# Questions at the interface: a nanobody against 2-C-methyl-D-erythritol 2,4-cyclodiphosphate synthase

Target, 2-C-methyl-D-erythritol 2,4-cyclodiphosphate synthase from Bacillota: MSNKFSLSAIGQDSHRFVSTDDEKPLVLGGLTFEAEQGLEGNSDADVLLHALTNAISGITCIPILGDIADELCLKHKITDSSAYLEIALADLAEAGYELAHISFTVQAKKPKFLPIIEDIRKSIAKIVDLPKEHVMLTATSGENLTEVARGAGIEAFCIITVVPLESESYNS

Starting binder, a nanobody, numbered like the target sequentially along the chain shown: QVQLVESGGALVQPGGSLRLSCAASGFPSKLGYMRWYRQAPGKEREWVAGMASIRGTTSYEDSVKGRFTISRDDARNTVYLQMNSLKPEDTAVYYCNVERATDYWGQGTQVTVSS

Here is the predicted structure of the unmutated complex.
Amino acid sequence: MSNKFSLSAIGQDSHRFVSTDDEKPLVLGGLTFEAEQGLEGNSDADVLLHALTNAISGITCIPILGDIADELCLKHKITDSSAYLEIALADLAEAGYELAHISFTVQAKKPKFLPIIEDIRKSIAKIVDLPKEHVMLTATSGENLTEVARGAGIEAFCIITVVPLESESYNS
Amino acid sequence: QVQLVESGGALVQPGGSLRLSCAASGFPSKLGYMRWYRQAPGKEREWVAGMASIRGTTSYEDSVKGRFTISRDDARNTVYLQMNSLKPEDTAVYYCNVERATDYWGQGTQVTVSS
Repeated sequence: MSNKFSLSAIGQDSHRFVSTDDEKPLVLGGLTFEAEQGLEGNSDADVLLHALTNAISGITCIPILGDIADELCLKHKITDSSAYLEIALADLAEAGYELAHISFTVQAKKPKFLPIIEDIRKSIAKIVDLPKEHVMLTATSGENLTEVARGAGIEAFCIITVVPLESESYNS
Repeated sequence: QVQLVESGGALVQPGGSLRLSCAASGFPSKLGYMRWYRQAPGKEREWVAGMASIRGTTSYEDSVKGRFTISRDDARNTVYLQMNSLKPEDTAVYYCNVERATDYWGQGTQVTVSS
């Protein structure tokens, strides 16, 4: 009988849009949208991968976004947010867990998410090595009720479920 | 147990080439973000190159960019550093590192660039 059981955690991230004269592209879930206004940040500011990274930190108790990601971004010049997520995933495995399910909710006035949800789901599923059916995203405009809903940026929440790694429980 | 072992360090003439290897064993999962550092006598250990696994993203310290190439073989759990156009200032002990909850380092391999 395993001493471990499934756990869940939540992560959040938000970023403002860059100024309209900034050519930074929008990156979401590892996909680049060249025609869309990008998000502020030292990295690619991939708000979905950041929220997922923060959710994993909720299991491992090891913050990645912050000092570790800043070192990679500013000192090592790695702006691809999947690299920060990769560190979090390695820490998760060392803690004896693996991802089983990912659920996002996003508030954004722009871009419209409905036409791009499937591509984002495929991209994230490939990045984390899960079936697409285990990665879901819902979106809302927020009906102008918040600064994000009024178009200041994008906010994402991510809930994950993790399960124990089986091979860790057997010692020959 | 978990282990990183560097190899391939040698004495080489300026302008020469070396390929360093870092073999990993005992890790419960993919290695993730792998890095090379180096430490010259009397100096602080400095970052040289890094490679993320998921997308193969690489980055290099300015002084080695264009001369050094990091690569990996996930089937062998090994990361490589191809060092070309070597200079005397590249002389150092080279270490590989993986960023995880426990920071793992190898024992290092000596590279000496001298006439």

The structures are models, and the effects of mutations are computed by scoring those modelled interfaces; nothing here is measured by experiment.

## Ser59 and Arg100, in CDR2 and CDR3

Q: I'd welcome your opinion on whether S59H/R100N pushes the predicted affinity of the starting binder up or down.

A: Down, and by a large margin, so the starting design stays the best so far. Its Ser59, in CDR2, hydrogen-bonds through its side chain to the backbone of the target's His76 and packs on Ile78. Its Arg100, in CDR3, forms a salt bridge with the target's Glu94 and reaches the backbone of Ala90. With both mutations the model no longer settles on a trustworthy pose, so the new contacts can't be read. One likely factor is that neutral asparagine cannot replace arginine's charge beside Glu94.

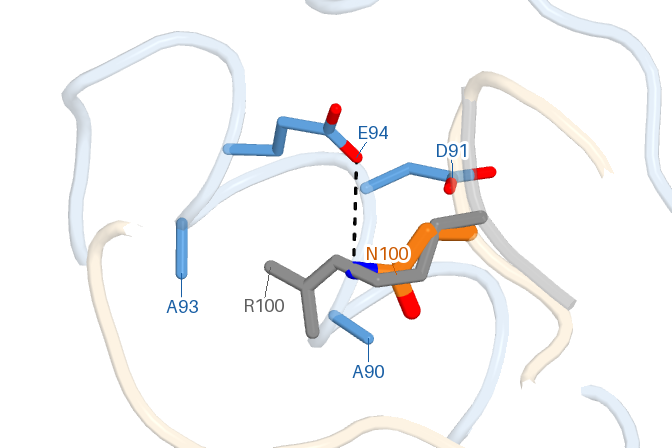
Close-up of R100N, with the old side chain gray, the new one orange and target residues Ala90, Asp91, Ala93 and Glu94 blue. Dashes in these pictures mark polar contacts in a single prediction; a bond that most other predictions lack is treated as absent in the text.

## CDR1 and its neighbour Arg55

Q: Does L31Y/R55K cost us anything in predicted binding to the target?

A: No, it is predicted to gain binding, and both mutations are carried forward. Leu31, in CDR1, has no steady contact. Tyr31 packs on the target's Glu86, Leu89 and Ala90, and its side chain hydrogen-bonds to the backbone of Ile127. In CDR2, Lys55 still reaches the backbone of Gly30 but loses arginine's salt bridge with Asp80. The larger, aromatic Tyr31 probably helps by covering more of the target, though the round doesn't separate the two changes.

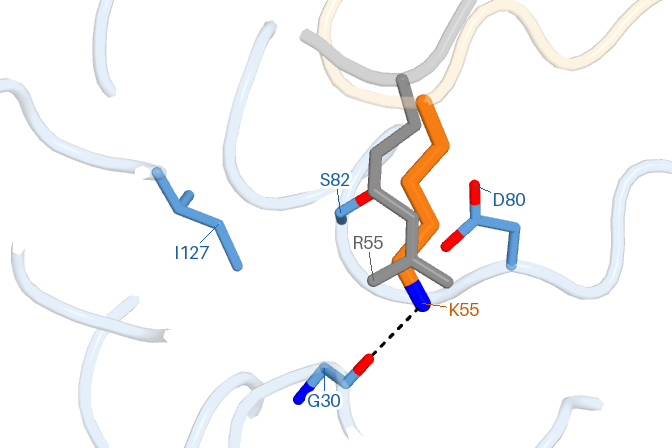
Close-up of R55K, with target residues Gly30, Asp80, Ser82 and Ile127.

Q: Suppose someone swapped in P28R/R35G/K55R. Would that be an upgrade for predicted binding?

A: Yes, an upgrade over the best design so far, and all three mutations are kept. In CDR1, Pro28 packs only on the target's Ala93, while Arg28 packs on Ala93, Glu94 and Leu165 and adds a backbone hydrogen bond to Glu94, despite sitting near the like-charged Lys4. Arg55 regains the salt bridge with Asp80. Gly35 gives up arginine's salt bridge with Glu71 and its packing on His76, a loss the design seems to tolerate. A plausible reason for the gain is positive charge returning beside Asp80 and arriving beside Glu94.

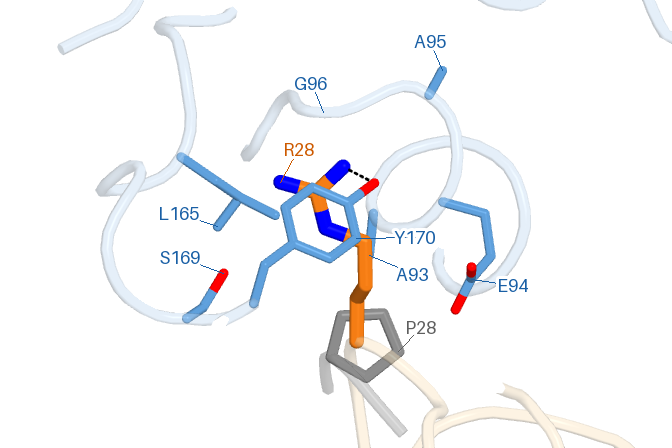
Close-up of P28R, with target residues Ala93, Glu94, Ala95, Gly96, Leu165, Ser169 and Tyr170.

## Tyr33, Glu99 and the loops beside them

Q: Does Y33F/E99L reduce the binder's predicted affinity for the target?

A: No, it leaves it about the same, and the best design so far stands unchanged. Tyr33, in CDR1, packs on the target's Leu72, His76, Ile78 and Ile87 and hydrogen-bonds to His76. Phe33 keeps most of that packing but loses the hydrogen bond. In CDR3, Glu99 sits near the like-charged Glu71, whereas Leu99 packs on Glu71 and Leu72. Relief from that repulsion may offset the lost hydrogen bond.

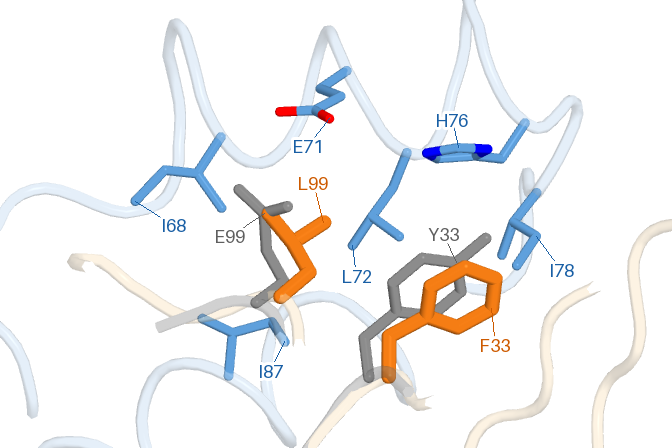
Close-up of Y33F and E99L, with target residues Ile68, Glu71, Leu72, His76, Ile78 and Ile87.

Q: Is the F27H/S53T variant predicted to bind the target more strongly?

A: No, it appears to bind more weakly, and neither mutation is kept. Residue 27, in CDR1, only skirts the target's Glu94 as either phenylalanine or histidine. In CDR2, Thr53 keeps both of serine's hydrogen bonds to Glu86, one of them from the backbone. Elsewhere two salt bridges even appear, Lys30 with Asp129 and Arg100 with Asp91, while Ala101 stops packing on Ile62. These contacts don't explain the predicted loss.

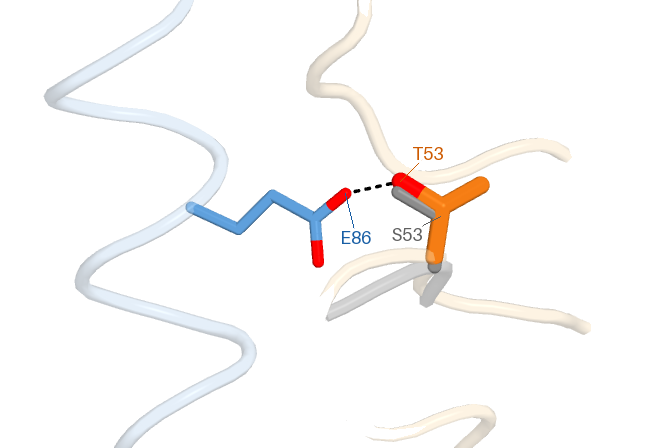
Close-up of S53T, with target residue Glu86.

## CDR1 and CDR2 over the target's Glu86

Q: What is your view of Y31G/A52Q: does it push the predicted affinity up or down?

A: Down, and far down; the best design so far remains in place. Tyr31 packs on the target's Glu86, Leu89 and Ala90, and Gly31 touches nothing steadily. In CDR2, Gln52 keeps alanine's packing on Ala83 and adds hydrogen bonds to Ser82 and Glu86. Those additions don't rescue the design, which also loses Tyr33's hydrogen bond to His76. Glycine has no side chain to replace tyrosine's broad surface, and that is probably part of the cost.

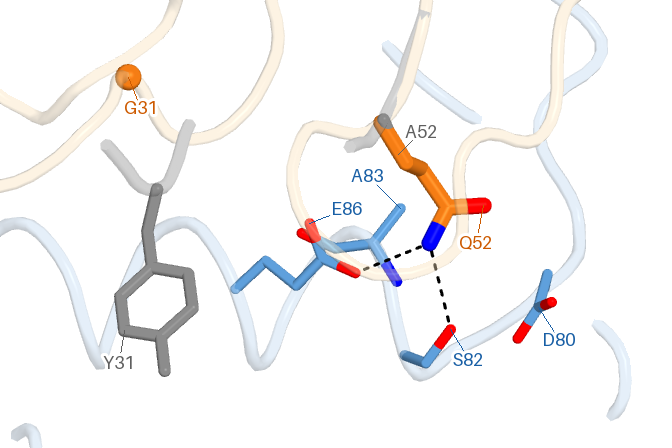
Close-up of Y31G and A52Q, the old binder laid onto the new pose, with target residues Asp80, Ser82, Ala83 and Glu86.

Q: Does I54W/S59N carry any cost in predicted binding?

A: Yes, much of the predicted binding is lost, and both mutations are dropped. In CDR2, Trp54 keeps isoleucine's backbone hydrogen bond to the target's Glu86 and its packing on Glu86 and Ile127, and adds packing on Lys126. Asn59 hydrogen-bonds to the backbones of His76 and Lys77 but no longer packs on Ile78. That is a modest change in contacts, and it doesn't account for so large a fall.

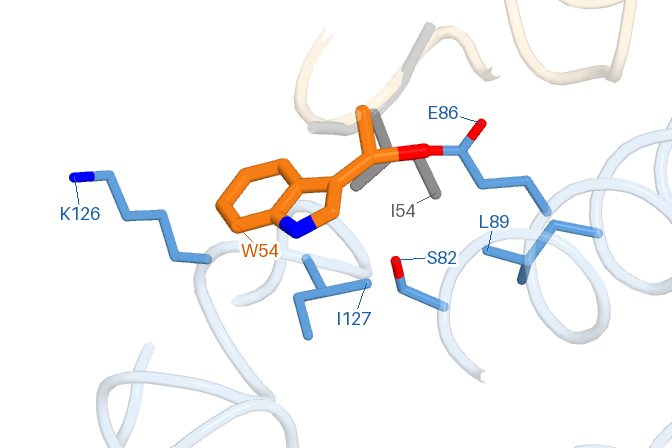
Close-up of I54W, with target residues Ser82, Glu86, Leu89, Lys126 and Ile127.

Q: Suppose G32N/Y33F/G35R went in together. Would the model call it an upgrade?

A: No, more of a wash, and the best design so far is unchanged. All three positions lie in CDR1. Asn32 loses glycine's backbone hydrogen bond to the target's Glu86, but Phe33 forms one there. Phe33 also keeps its packing on Leu72, Ile78 and Ile87 while giving up His76. Arg35 comes only loosely near Glu71, Leu72 and His76. Lys30 gains a salt bridge with Asp129, and Tyr31 stops packing on Ala90. Gains and losses seem to cancel.

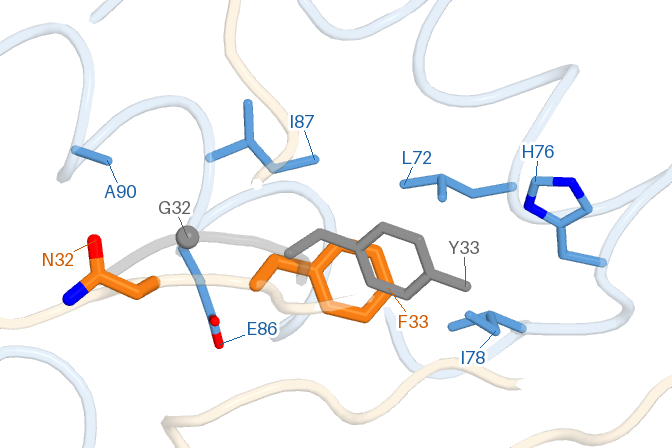
Close-up of Y33F and G32N, with target residues Leu72, His76, Ile78, Glu86, Ile87 and Ala90.

Q: Does I54L/R55Q/S59W reduce the predicted affinity?

A: Yes, it reduces it greatly, and none of the three CDR2 mutations is kept. Leu54 holds the backbone hydrogen bond to the target's Glu86 but loses isoleucine's packing on Glu86 and Ile127. Gln55 turns to Glu86, Lys126 and Ile127, leaving Gly30 and Asp80. Trp59 packs on Ile78, Asp80 and Ala83 but loses serine's hydrogen bond to the His76 backbone. Neutral glutamine cannot form arginine's salt bridge with Asp80, which may contribute.

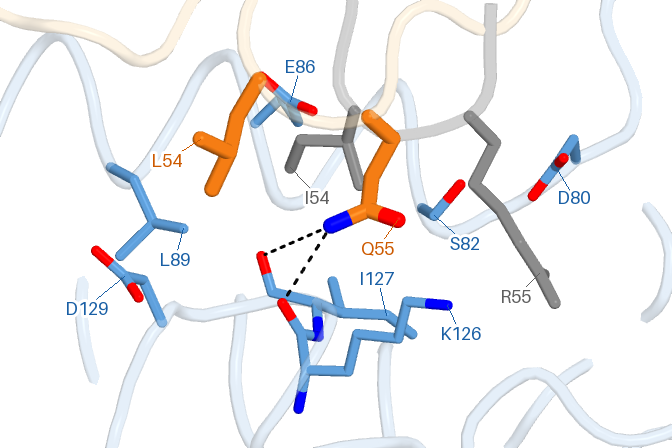
Close-up of R55Q and I54L, with target residues Asp80, Ser82, Glu86, Leu89, Lys126, Ile127 and Asp129.

## The CDR1 edge around Arg28

Q: Is R28N/R55G predicted to bind the target more strongly than the best design so far?

A: No, it appears to bind far more weakly, so both arginines stay. Arg28 packs on the target's Ala93, Glu94 and Leu165, and Arg55 bridges to Asp80 and reaches the Gly30 backbone. The variant yields no pose reliable enough to show what replaces these contacts. Removing two positive charges from beside acidic residues is a likely contributor.

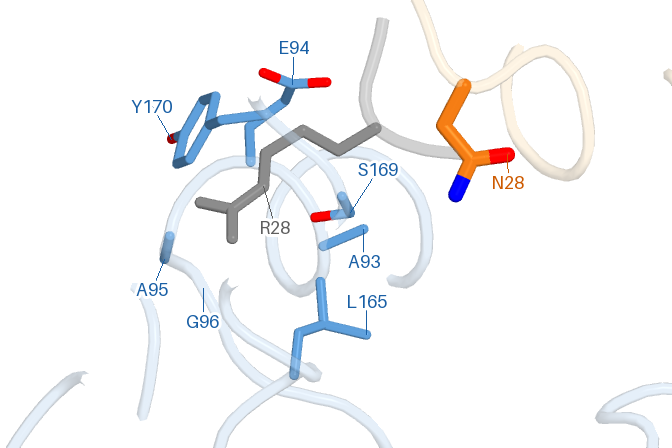
Close-up of R28N, the variant laid onto the earlier design's pose, with target residues Ala93, Glu94, Ala95, Gly96, Leu165, Ser169 and Tyr170.

Q: Which way would you expect S29M/K30E to push the predicted affinity, up or down?

A: Down, and the best design so far is retained. Ser29 sits loosely near the target's Ala90, Ala93 and Glu94, and Met29 makes no steady contact. Residue 30 stays at the margin of Glu86 as either lysine or glutamate. Neighbouring Arg28 loses its packing on Ala93 and its backbone hydrogen bond to Glu94. Placing a negative Glu30 near Glu86 is probably unfavourable.

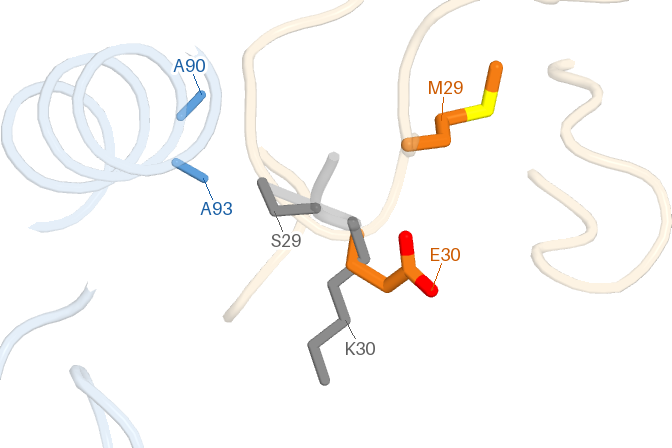
Close-up of K30E and S29M, with target residues Ala90 and Ala93.

Q: Does R28L/S53R/A101K cost any predicted binding?

A: Yes, binding is predicted to weaken, and all three mutations are set aside. Leu28 has no steady contact where Arg28 met the target's Ala93, Glu94 and Leu165. Arg53 keeps the backbone hydrogen bond to Glu86 but loses serine's second one. In CDR3, Lys101 gives up alanine's packing on Ile62. Leucine lacks the charge that suits Glu94, a possible factor, but the whole pose shifts, so the blame can't be assigned.

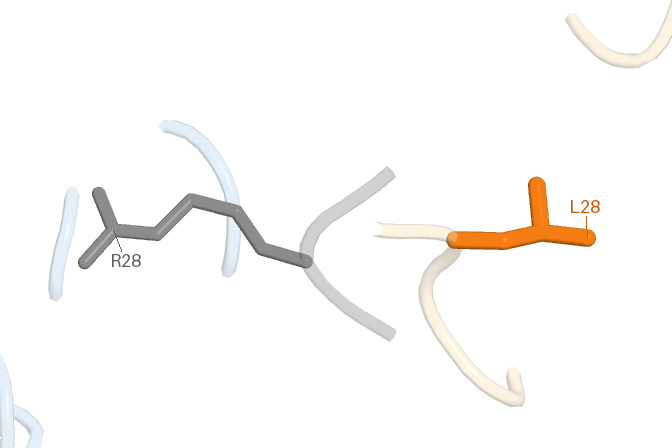
Close-up of R28L, the old binder laid onto the new pose, with no target residue close enough to be drawn.

## Positions 32 and 54, and the CDR3 loop

Q: Suppose the binder took on G32K/I54R/A101H. Would that be a predicted upgrade?

A: No, a severe downgrade, and the best design so far holds. Lys32 loses glycine's backbone hydrogen bond to the target's Glu86 and finds no steady contact. Arg54 keeps its own backbone hydrogen bond there and gains a salt bridge with Asp129, but no longer packs on Ile127. His101 packs on Ile68 instead of Ile62. With new polar contacts appearing, the contacts alone don't explain the size of the drop.

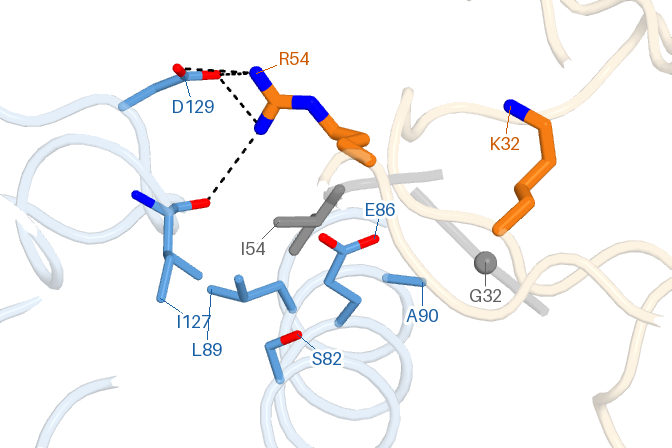
Close-up of I54R and G32K, with target residues Ser82, Glu86, Leu89, Ala90, Ile127 and Asp129.

Q: Does G32N/E99L lower the binder's predicted affinity?

A: No, it raises it, and both mutations are carried forward. Asn32 gives up glycine's backbone hydrogen bond to the target's Glu86. Leu99 packs on Leu72, where Glu99 packed on Ile87 near the like-charged Glu71. Ser29 now packs on Ala90 with a backbone hydrogen bond to Glu94, and Lys30 forms a salt bridge with Asp129. Trading a negative side chain for a greasy one beside Glu71 and Leu72 plausibly helps, though the two mutations aren't tested apart.

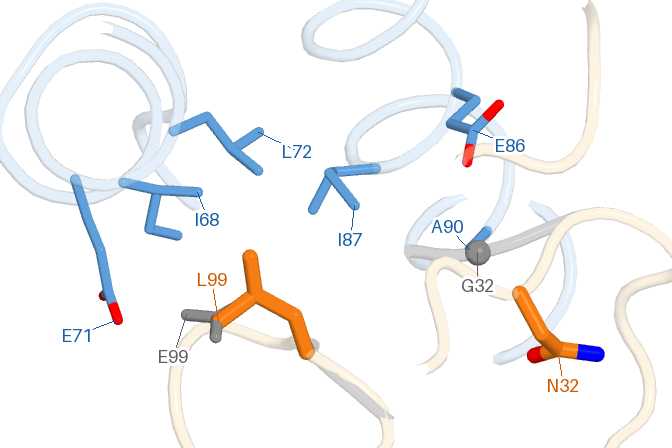
Close-up of E99L and G32N, with target residues Ile68, Glu71, Leu72, Glu86, Ile87 and Ala90.

## CDR1 and CDR2 side by side

Q: Is the R28P/K30R/Y33F variant predicted to be the stronger binder?

A: No, it appears weaker than the best design so far, and nothing is carried over. Pro28 packs only on the target's Glu94, losing arginine's hydrogen bonds there and its packing on Ala93. Arg30 keeps the salt bridge with Asp129. Phe33 packs on Ile78 and Ala83 but leaves Leu72, His76 and Ile87. Arg55 also loses its salt bridge with Asp80. Proline's lack of charge beside Glu94 may be one cause.

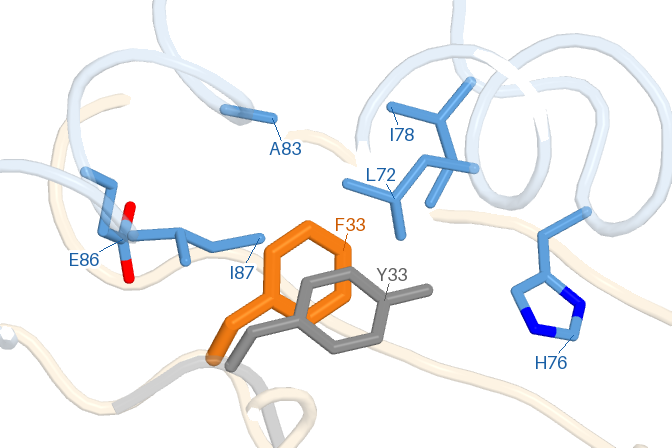
Close-up of Y33F, with target residues Leu72, His76, Ile78, Ala83, Glu86 and Ile87.

Q: Would A52D/S59G send the predicted affinity up or down?

A: Down, by a large margin, so Ala52 and Ser59 remain. Ala52 rests lightly near the target's Ala83 and Glu86. Asp52 packs on Ala83 but brings a negative charge close to Glu86, and that repulsion is a likely cost. Gly59 has no side chain to hydrogen-bond to the His76 backbone. Ile54 also loses its backbone hydrogen bond to Glu86.

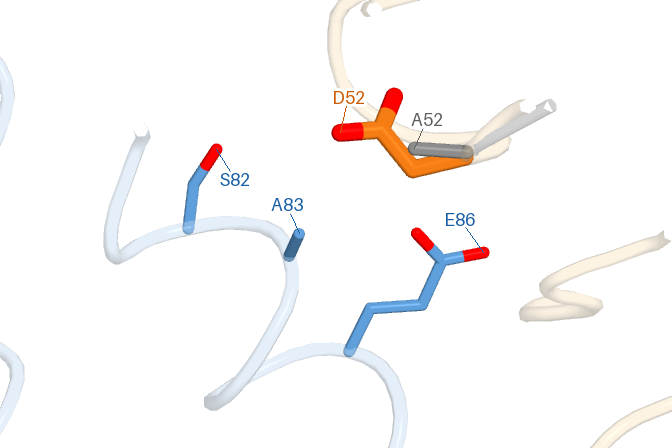
Close-up of A52D, with target residues Ser82, Ala83 and Glu86.

Q: Does A52N/S53Y/R100N come at a cost in predicted binding?

A: Yes, a heavy one, and the best design so far stays. Asn52 gains a hydrogen bond to the target's Ser82. Tyr53 keeps the backbone hydrogen bond to Glu86 but loses serine's second one. Asn100 only hovers near Ile68, where Arg100 formed a salt bridge with Asp91. Losing that charge pairing probably contributes.

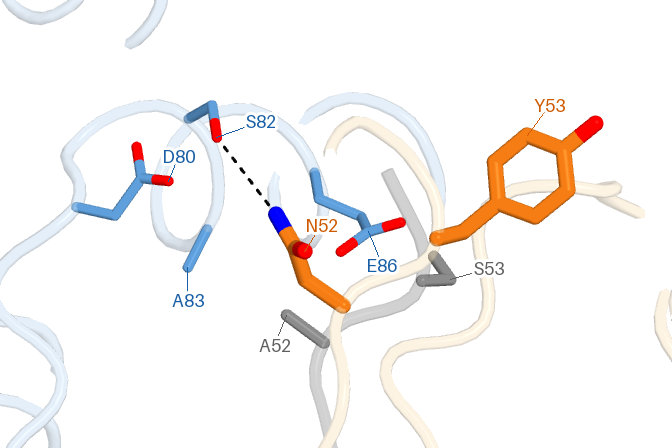
Close-up of A52N and S53Y, with target residues Asp80, Ser82, Ala83 and Glu86.

Q: Suppose someone tried R28Y/Y31M/Y33D. Is that an upgrade on paper?

A: No, a steep predicted downgrade, and none of it is kept. Tyr28 packs on the target's Glu94 and Tyr170 but loses arginine's hydrogen bonds to Glu94. Met31 packs on Leu89 alone, no longer on Glu86. Asp33 swaps tyrosine's wide packing for contact with Ala83, near the like-charged Glu86. That repulsion is a likely factor, though the pose also shifts.

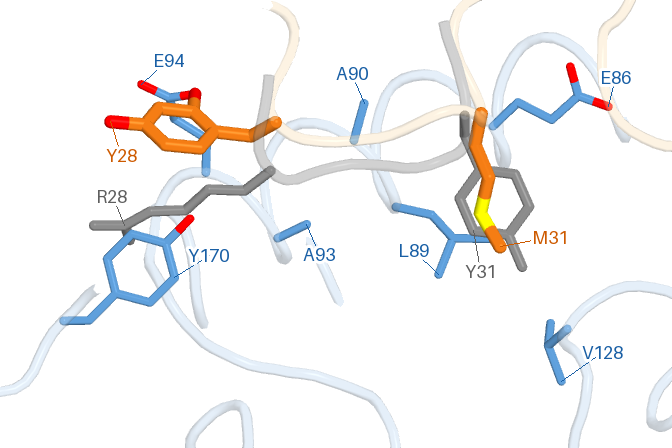
Close-up of R28Y and Y31M, with target residues Glu86, Leu89, Ala90, Ala93, Glu94, Val128 and Tyr170.

## The best design overall

The best design is the one carrying P28R, L31Y, G32N, R35G and E99L relative to the start. It is predicted to bind far better than the starting binder: QVQLVESGGALVQPGGSLRLSCAASGFRSKYNYMGWYRQAPGKEREWVAGMASIRGTTSYEDSVKGRFTISRDDARNTVYLQMNSLKPEDTAVYYCNVLRATDYWGQGTQVTVSS

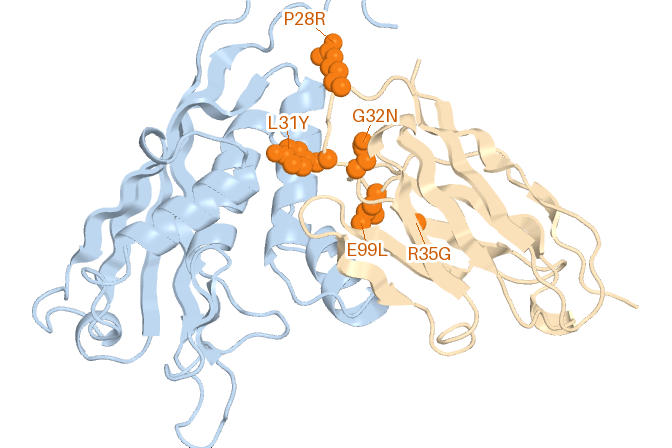
The whole final complex, with the target pale blue, the binder pale orange and the side chains that differ from the start shown as orange spheres.

## What this target wants from a binder

The predictions favor positive side chains facing the target's acidic patches. Arg28 serves Glu94, and every replacement tried there, always with other mutations, scores worse. Arg100 pairs with Asp91, and both rounds with asparagine there fall far. Arg55 pairs with Asp80; lysine appears in one improved round, but glutamine and glycine appear only in losing ones.

They also favor aromatic surface in CDR1. Tyr31 looks better than glycine or methionine. At position 33, phenylalanine is tolerated in two rounds out of three, while aspartate appears in a steep loss. Leu99 suits the greasy ground at Leu72, most clearly alongside Asn32.

In CDR2, the safest course is to keep Ala52, Ser53, Ile54 and Ser59, since every round that changes them scores worse, even where new contacts form. Above all, avoid bringing negative charge near Glu86 or Glu71. Because mutations always arrive together, each of these lessons is a lean, not a proof.